Client: My target is lysozyme g from Eupercaria: VAARAAITLSITFTLLPACYGNIMKVETTGASEQTAQQDNLNYSETDLEKMKDYKSIIKNVARQKGIDPALIAAIISRSCRAGKTLKPGGRGRYDENSYGLMQVKKKIEDHLLEGTNILIYFILRIKNAFPDWSKEQQLKGGIAAYNAGDGNIHSYEEVDAKTTCGDYSNDVIARAQWYKRNGGF

My starting design is a 66-residue minibinder: MTKYEKFLDSLLKTNLDLLKEMPDTIPKSEIESHILRQAENQVESEEDEKAYKAFKEKVKEEFKKQ

Folding the sequences together gives this model.
């Protein structure tokens, strides 16, 4: 049973790069003003220069998993509100594979691959729980569940009620749309 | 239970479900790291910080069982 579930999810990951809905059609009321208006005026724009350093890694992960690269960038951007989720290597005292830039980039790629697998799991949980939601609604719900667990998702109208700051999926979607328009993702 | 503690319980439960439903597909360490990151990001007060520290130990213990 578990092996069949894993095989089924693997097939889903490889077959449907666009099956998770169109990120540009997902409903949002805009990026979080709380996180955008403090000392970081527009988190998507502020993070763009850092995000460019990881663009090829993000796009490679997105291609492998069938997830919009702008969504991956948006999740990183929301998580880096504290400025600490992605750090490039290559500044260490040692030029070894264990501490070199190549090893840090591979570690980041592996982390993003596995984080994207977790996101996809929660999207599929939401799709199973709310089959009558549109693909776009299921995508937003999956993003919310990635943050708060699908046990906290009870309706589309209250999708973010239990998420971080009450706005996690709304904010991530707004950031993703910005990256799609402006960031080359 | 506080609002934060309810969030933590749901987060752990649903991610333990992930581990059970997809064994060997996602490394346990990545699921554990995910749980702790979401929990840390939700901390808003000193009371939450205390609950987070206890939760970290609970998560470590739970992931030894799996």
């Amino acid at each position: 049973v578990a092996a069949r579930a894993a095989i089924t999810l693997s097939i889903t990951f490889t077959l449907l790069p666009a099956c998770y809905g169109n990120i540009m059609k997902v409903e949002t009321t805009g990026a979080s003003e709380q996180t955008a208006q403090q000392d970081n005026l527009n988190y998507s724009e502020t993070d763009l220069e850092k995000m460019k350093d990881y663009k090829s890694i993000i796009k490679n992960v997105a291609r492998q998993k069938g997830i919009d690269p702008a969504l991956i960038a948006a999740i990183i951007s929301r998580s880096c509100r504290a400025g600490k989720t992605l750090k490039p290597g290559g500044r260490g005292r040692y030029d070894e594979n264990s501490y070199g830039l190549m090893q840090v980039k591979k570690k980041i790629e592996d982390h993003l691959l596995e984080g994207t697998n977790i996101l996809i799991y929660f999207i599929l949980r939401i799709k199973n729980a709310f089959p009558d939601w549109s693909k776009e609604q299921q995508l937003k719900g999956g993003i919310a569940a990635y943050n708060a667990g699908d046990g906290n998702i009870h309706s589309y109208e209250e999708v973010d009620a239990k998420t971080t700051c009450g706005d996690y999926s709304n904010d991530v979607i707004a950031r993703a749309q910005w990256y799609k328009r402006n960031g080359g993702f | 239970m506080t609002k934060y503690e309810k969030f933590l319980d749901s987060l752990l439960k649903t991610n333990l479900d992930l581990l059970k439903e997809m064994p060997d597909t996602i490394p346990k360490s990545e699921i554990e790291s995910h749980i702790l990151r979401q929990a840390e990001n939700q901390v808003e007060s000193e009371e939450d910080e205390k609950a987070y520290k206890a939760f970290k130990e609970k998560v470590k213990e739970e992931f030894k069982k799996q």

Where does it sit?

Consultant: Its first helix lies against target I118, Y121, F122 and the stretch from N147 to N152. The following loop meets target E114 and N117, and the second helix reaches target H111, Y146, N147 and T164. All structures and binding changes here are computed predictions, not lab measurements. Each mutant carries swaps in the binder and is compared with the template, the best design so far.

Client: Can you tell me whether D17Y with L18R improves or worsens binding?

Consultant: It worsens predicted binding greatly, leaving no reliable pose. Binder L18 rests against target I118 and Y121, while D17 only grazes the target. A charged arginine probably suits that hydrophobic patch poorly, though either swap could be responsible.

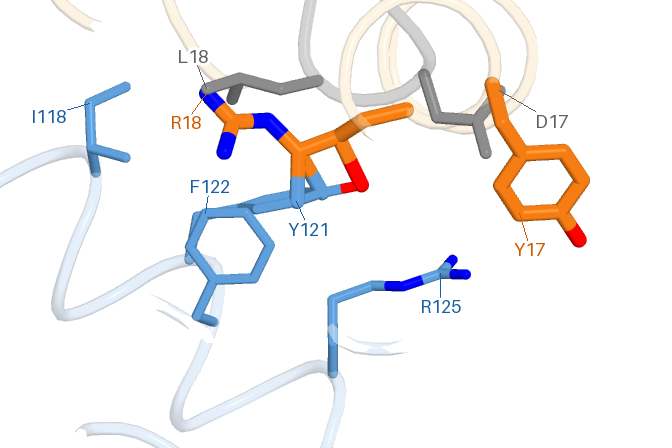
Binder swaps L18R and D17Y near target I118, Y121, F122 and R125, with old side chains gray, new ones orange and target residues blue. Each close-up shows one of several predicted models, with close polar atoms joined by dashes; the discussion ignores those that don't recur across predictions.

Client: Should I expect E21L with M22W to boost binding?

Consultant: No, expect a steep decline. Binder E21 hydrogen-bonds to target Y121 and forms a salt bridge with target R125, and binder M22 leans on the same tyrosine. The mutant cannot be placed with confidence. Leucine cannot make those polar contacts, and tryptophan may be too bulky.

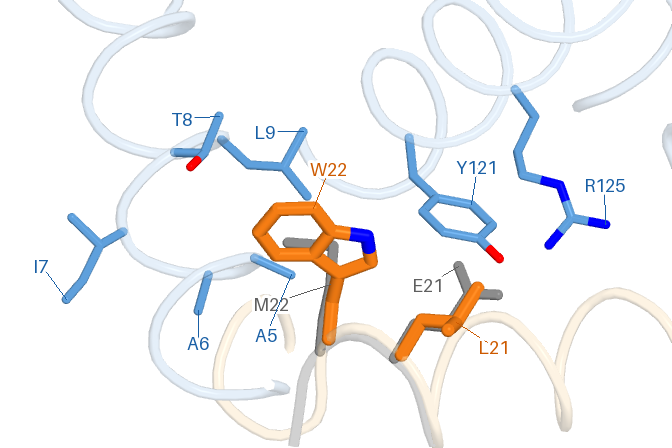
E21L and M22W, laid onto the template's pose, near target I7, T8, Y121 and R125.

Client: Which direction does affinity move with I26T and Q38E?

Consultant: Sharply downward, in the prediction. Binder I26 contacts target N117 and I118, and binder Q38 hydrogen-bonds to target N147. The mutant's placement is uncertain, but threonine offers less nonpolar surface and glutamate lacks the amide's hydrogen-bond donor, so either could matter.

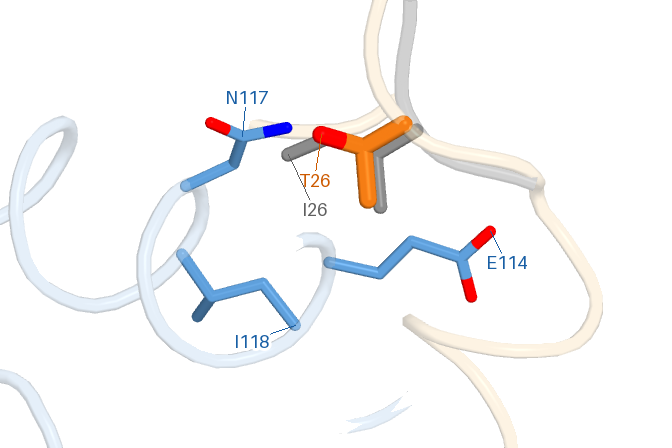
I26T beside target E114, N117 and I118.

Client: Is D17S with L18Y expected to enhance or reduce affinity?

Consultant: It is expected to reduce it greatly. Binder S17 stays peripheral, and Y18 keeps the contacts with target I118 and Y121, adding a backbone hydrogen bond to the latter. Those contacts don't explain the drop. Elsewhere, binder I26 and E30 sit close to target E114, and repulsion between the two glutamates may contribute.

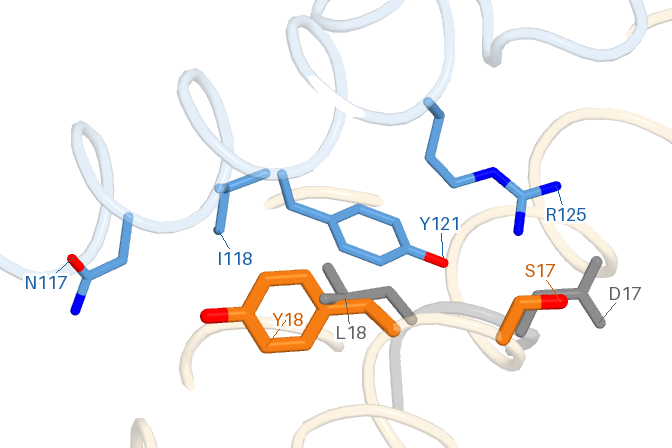
L18Y and D17S with target N117, I118, Y121 and R125.

Client: Does S10I with Q42N leave binding unchanged?

Consultant: No, predicted binding goes up, and this mutant becomes the template. Binder position 10 trades a hydrogen bond to target N152 for packing against target G151 and N152. The shorter binder N42 still hydrogen-bonds to target T164, though no longer to its backbone. Binder E21, M22 and T25 also gain contacts with target R4, T8 and I11, respectively. The added packing may explain the gain, but neither swap can take sole credit.

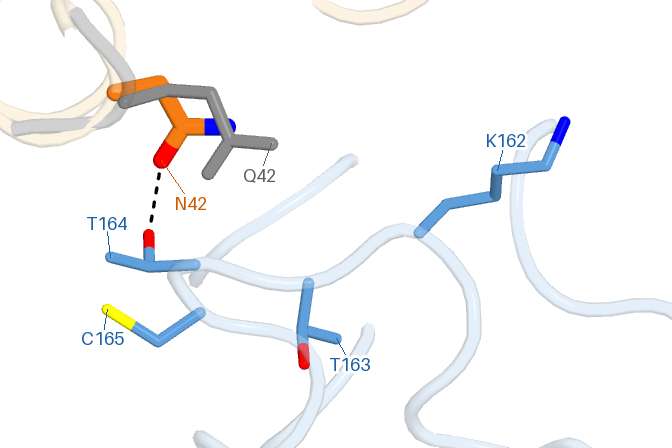
Q42N beside target K162, T163, T164 and C165.

Client: Does E21D with M22S improve or worsen binding?

Consultant: It worsens it, by prediction. Binder D21 keeps the hydrogen bond to target Y121 but loses the salt bridge with target R125 and the contact with R4. Binder M22 nestles among target I7, T8, I11 and Y121, whereas serine holds no steady contact, and binder T25 also leaves target I11. Both new side chains seem too short.

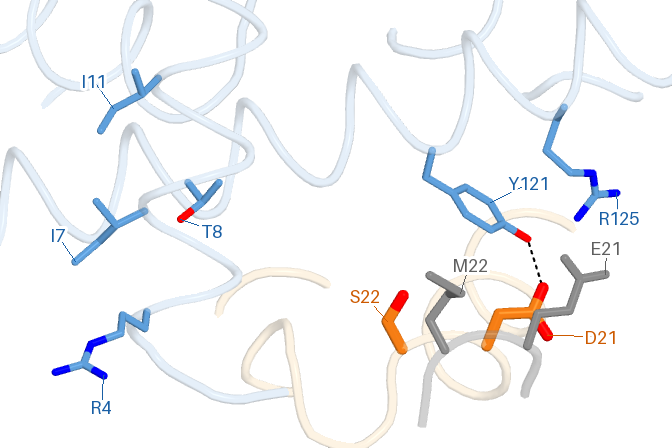
E21D and M22S with target R4, I7, T8, I11, Y121 and R125.

Client: Should I expect a boost from I10Y with P27H?

Consultant: No, expect a large decline. In the template, binder I10 lies against target G151 and N152, and binder P27 against target E114. No dependable pose emerges for the mutant. Tyrosine may crowd its site, or losing proline may loosen the loop.

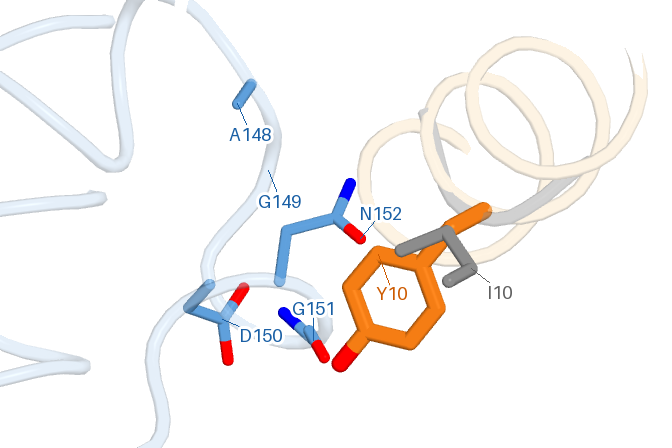
I10Y, laid onto the template's pose, near target A148 through N152.

Client: Which way does affinity move with L18V and N42Y?

Consultant: Far downward, as modelled. Binder L18 contacts target I118 and Y121, and binder N42 hydrogen-bonds to target T164, but the mutant's contacts are uncertain. Valine may fall short of the patch, and tyrosine may not fit where the small amide does.

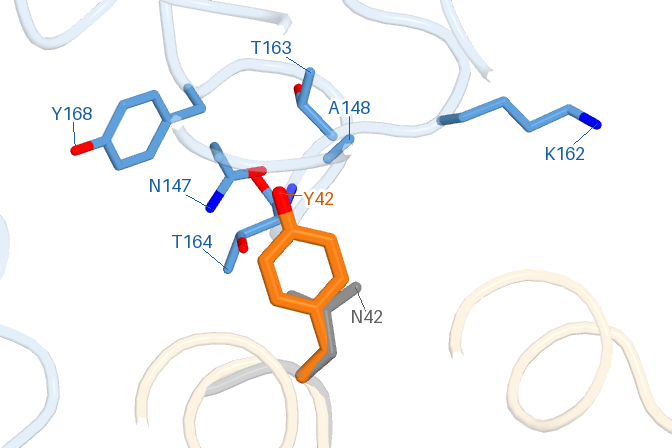
N42Y, laid onto the template's pose, near target N147, K162, T164 and Y168.

Client: Is T14V with N15L expected to be affinity-enhancing or affinity-reducing?

Consultant: Expected to be strongly reducing. Binder T14 touches target G149, and binder N15 touches target F122. Greasier side chains might seem suitable, yet the mutant has no convincing placement. The contacts don't explain why.

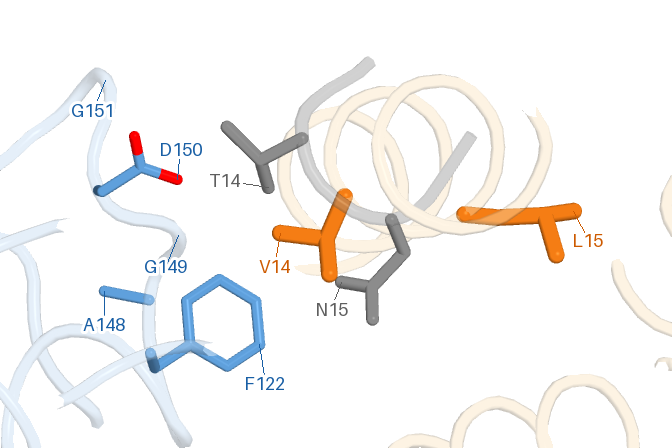
T14V and N15L near target F122, A148 and G149.

Client: Does L11T with E30D leave binding unchanged?

Consultant: No, predicted binding falls a long way, and the pose becomes unreliable. Binder L11 only brushes target N147 through G149, while binder E30 hydrogen-bonds to target H111. Aspartate may miss that bond while keeping a negative charge near target E114, and threonine may weaken the binder's helix.

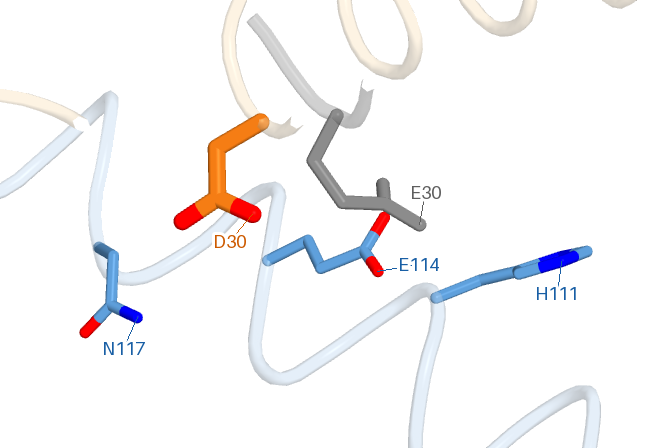
E30D with target H111, E114 and N117.

Client: Can you tell me whether L18I with T25V improves or worsens binding?

Consultant: It improves predicted binding, making this the new template. Binder I18 keeps target I118 and Y121 and adds F122, though the backbone hydrogen bond to Y121 goes. Binder V25 gives up target I11 and merely skims E114, and binder M22 loses target T8. Isoleucine plausibly fits this patch better than leucine, valine, tyrosine or arginine, but its effect isn't isolated.

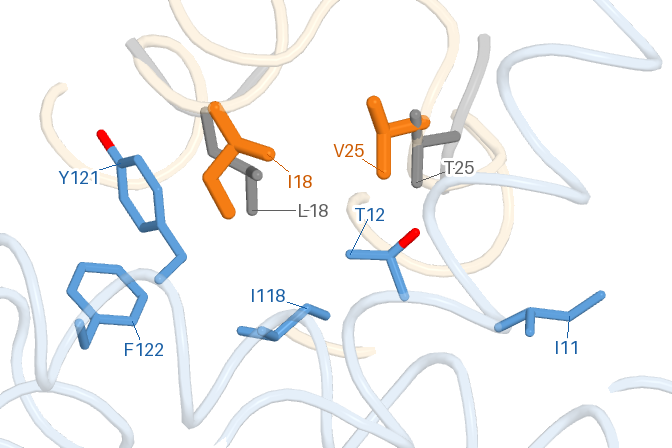
L18I and T25V with target I11, I118, Y121 and F122.

Client: Should I expect I10L with I26L to boost binding?

Consultant: No, expect a severe decline. Binder I10 meets target G151 and N152, and binder I26 meets target N117 and I118, while the mutant finds no trustworthy pose. Leucine is similarly hydrophobic, so branching may matter at one or both positions.

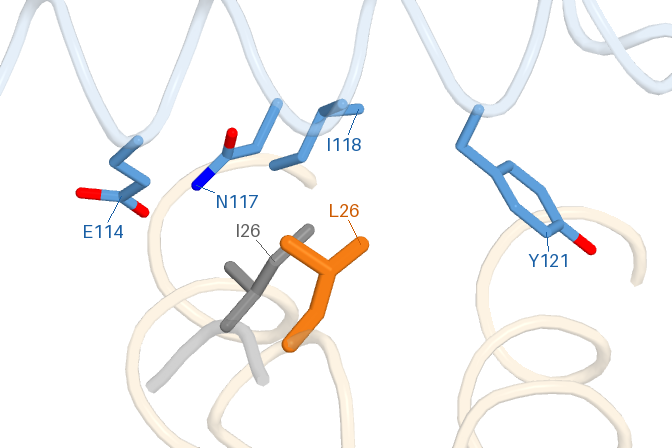
I26L near target E114, N117, I118 and Y121.

Client: Which direction does affinity move with E30A and R37Q?

Consultant: Upward, in the prediction, so both swaps join the template. Binder A30 loses the hydrogen bond to target H111 but still touches target E114, now without a like charge. Binder Q37 just reaches target S79, where arginine has no lasting contact. Binder N41 gains target A82, while a salt bridge that binder D17 makes with target R125 in the previous template disappears. Relief of repulsion is a reasonable inference, though R37Q may contribute.

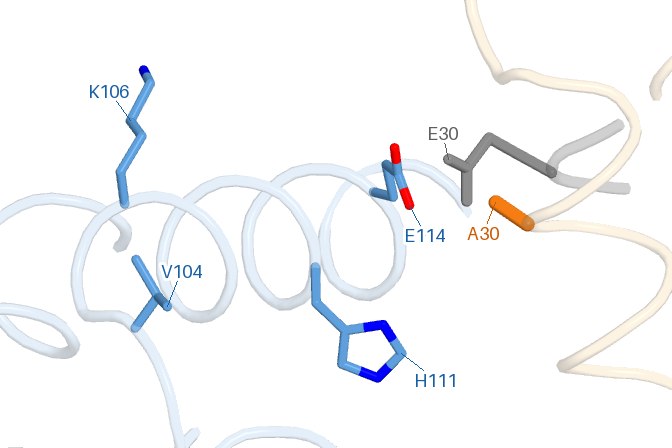
E30A with target V104, K106, H111 and E114.

Client: Is H34I with N41H expected to enhance or reduce affinity?

Consultant: Expected to reduce it heavily, with no settled pose. Binder H34 sits against target I118 and Y146 and hydrogen-bonds to the Y146 backbone, which an isoleucine side chain cannot do. Binder N41 touches target A82, where histidine might be too large.

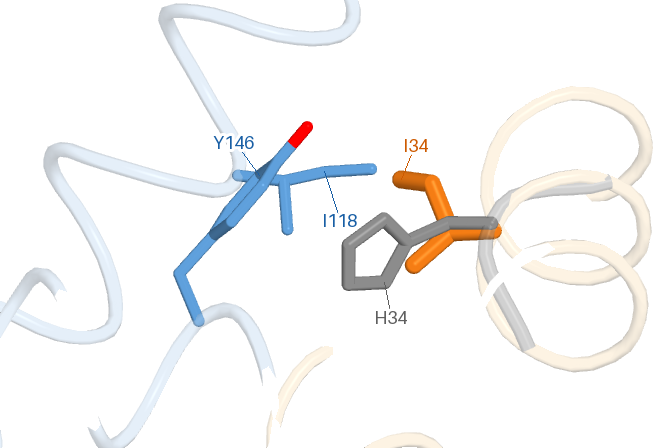
H34I, laid onto the template's pose, beside target I118 and Y146.

Client: Does F7Y with I10S leave binding unchanged?

Consultant: No, computed binding drops sharply. Binder position 7 exchanges packing against target A148 for a hydrogen bond to the target's N147 backbone. Position 10 likewise exchanges packing for a hydrogen bond to target N152. Binder N41 gains target S79, but binder I18, P27 and Q38 lose their packing against target I118, E114 and N147, respectively. The new hydrogen bonds apparently cannot repay the lost fit.

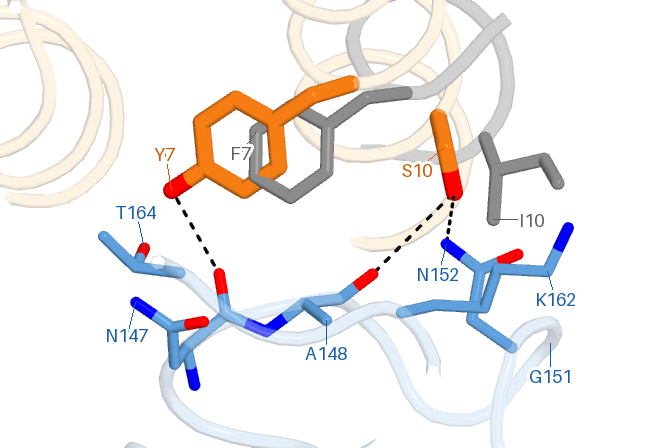
F7Y and I10S near target N147, A148, G151 and N152.

Client: Does M22S with E40A improve or worsen binding?

Consultant: It worsens predicted binding. Binder M22 spans target I7, I11 and Y121, whereas serine scarcely reaches Y121, and binder I18 also loses target I118. Binder position 40 has only marginal contacts before and after. Both mutants carrying M22S decline, which suggests the methionine matters.

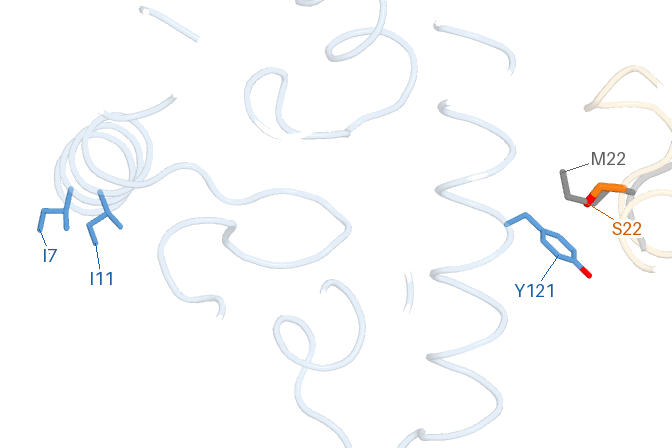
M22S beside target I7, I11 and Y121.

Client: Which design comes out best overall?

Consultant: The one carrying S10I, L18I, T25V, E30A, R37Q and Q42N. It has a confidently modelled interface and is predicted to bind far better than the start: MTKYEKFLDILLKTNLDILKEMPDVIPKSAIESHILQQAENNVESEEDEKAYKAFKEKVKEEFKKQ

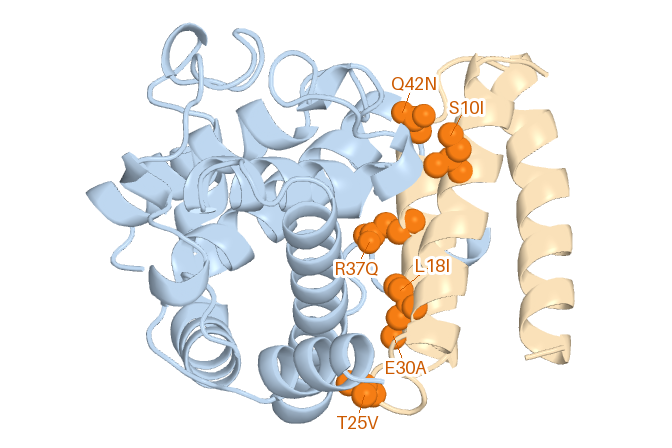
The final complex, with the target pale blue, the binder pale orange and side chains that differ from the start as orange spheres.

Client: So what does this target want from a binder?

Consultant: The predictions favor closely fitted hydrophobic side chains. Binder I18 covers target I118, Y121 and F122, binder M22 links target I7, I11 and Y121, and binder I26 meets target N117 and I118. Binder F7 and I10 cover target A148, G151 and N152.

They also favor keeping polar anchors: binder H34 to the target's Y146 backbone, and the binder amides Q38 and N42 to target N147 and T164. Binder T14, N15, E21 and P27 stay in place, and a small, uncharged residue at binder position 30 appears to suit target E114.

Because the swaps come in pairs, each preference is an inference. With that caution, the predictions argue against charge at binder position 18, large aromatics at 10, 18, 22 or 42, shortening M22, and trading packing for hydrogen bonds at 7 and 10. Even leucine and isoleucine should not be treated as interchangeable here.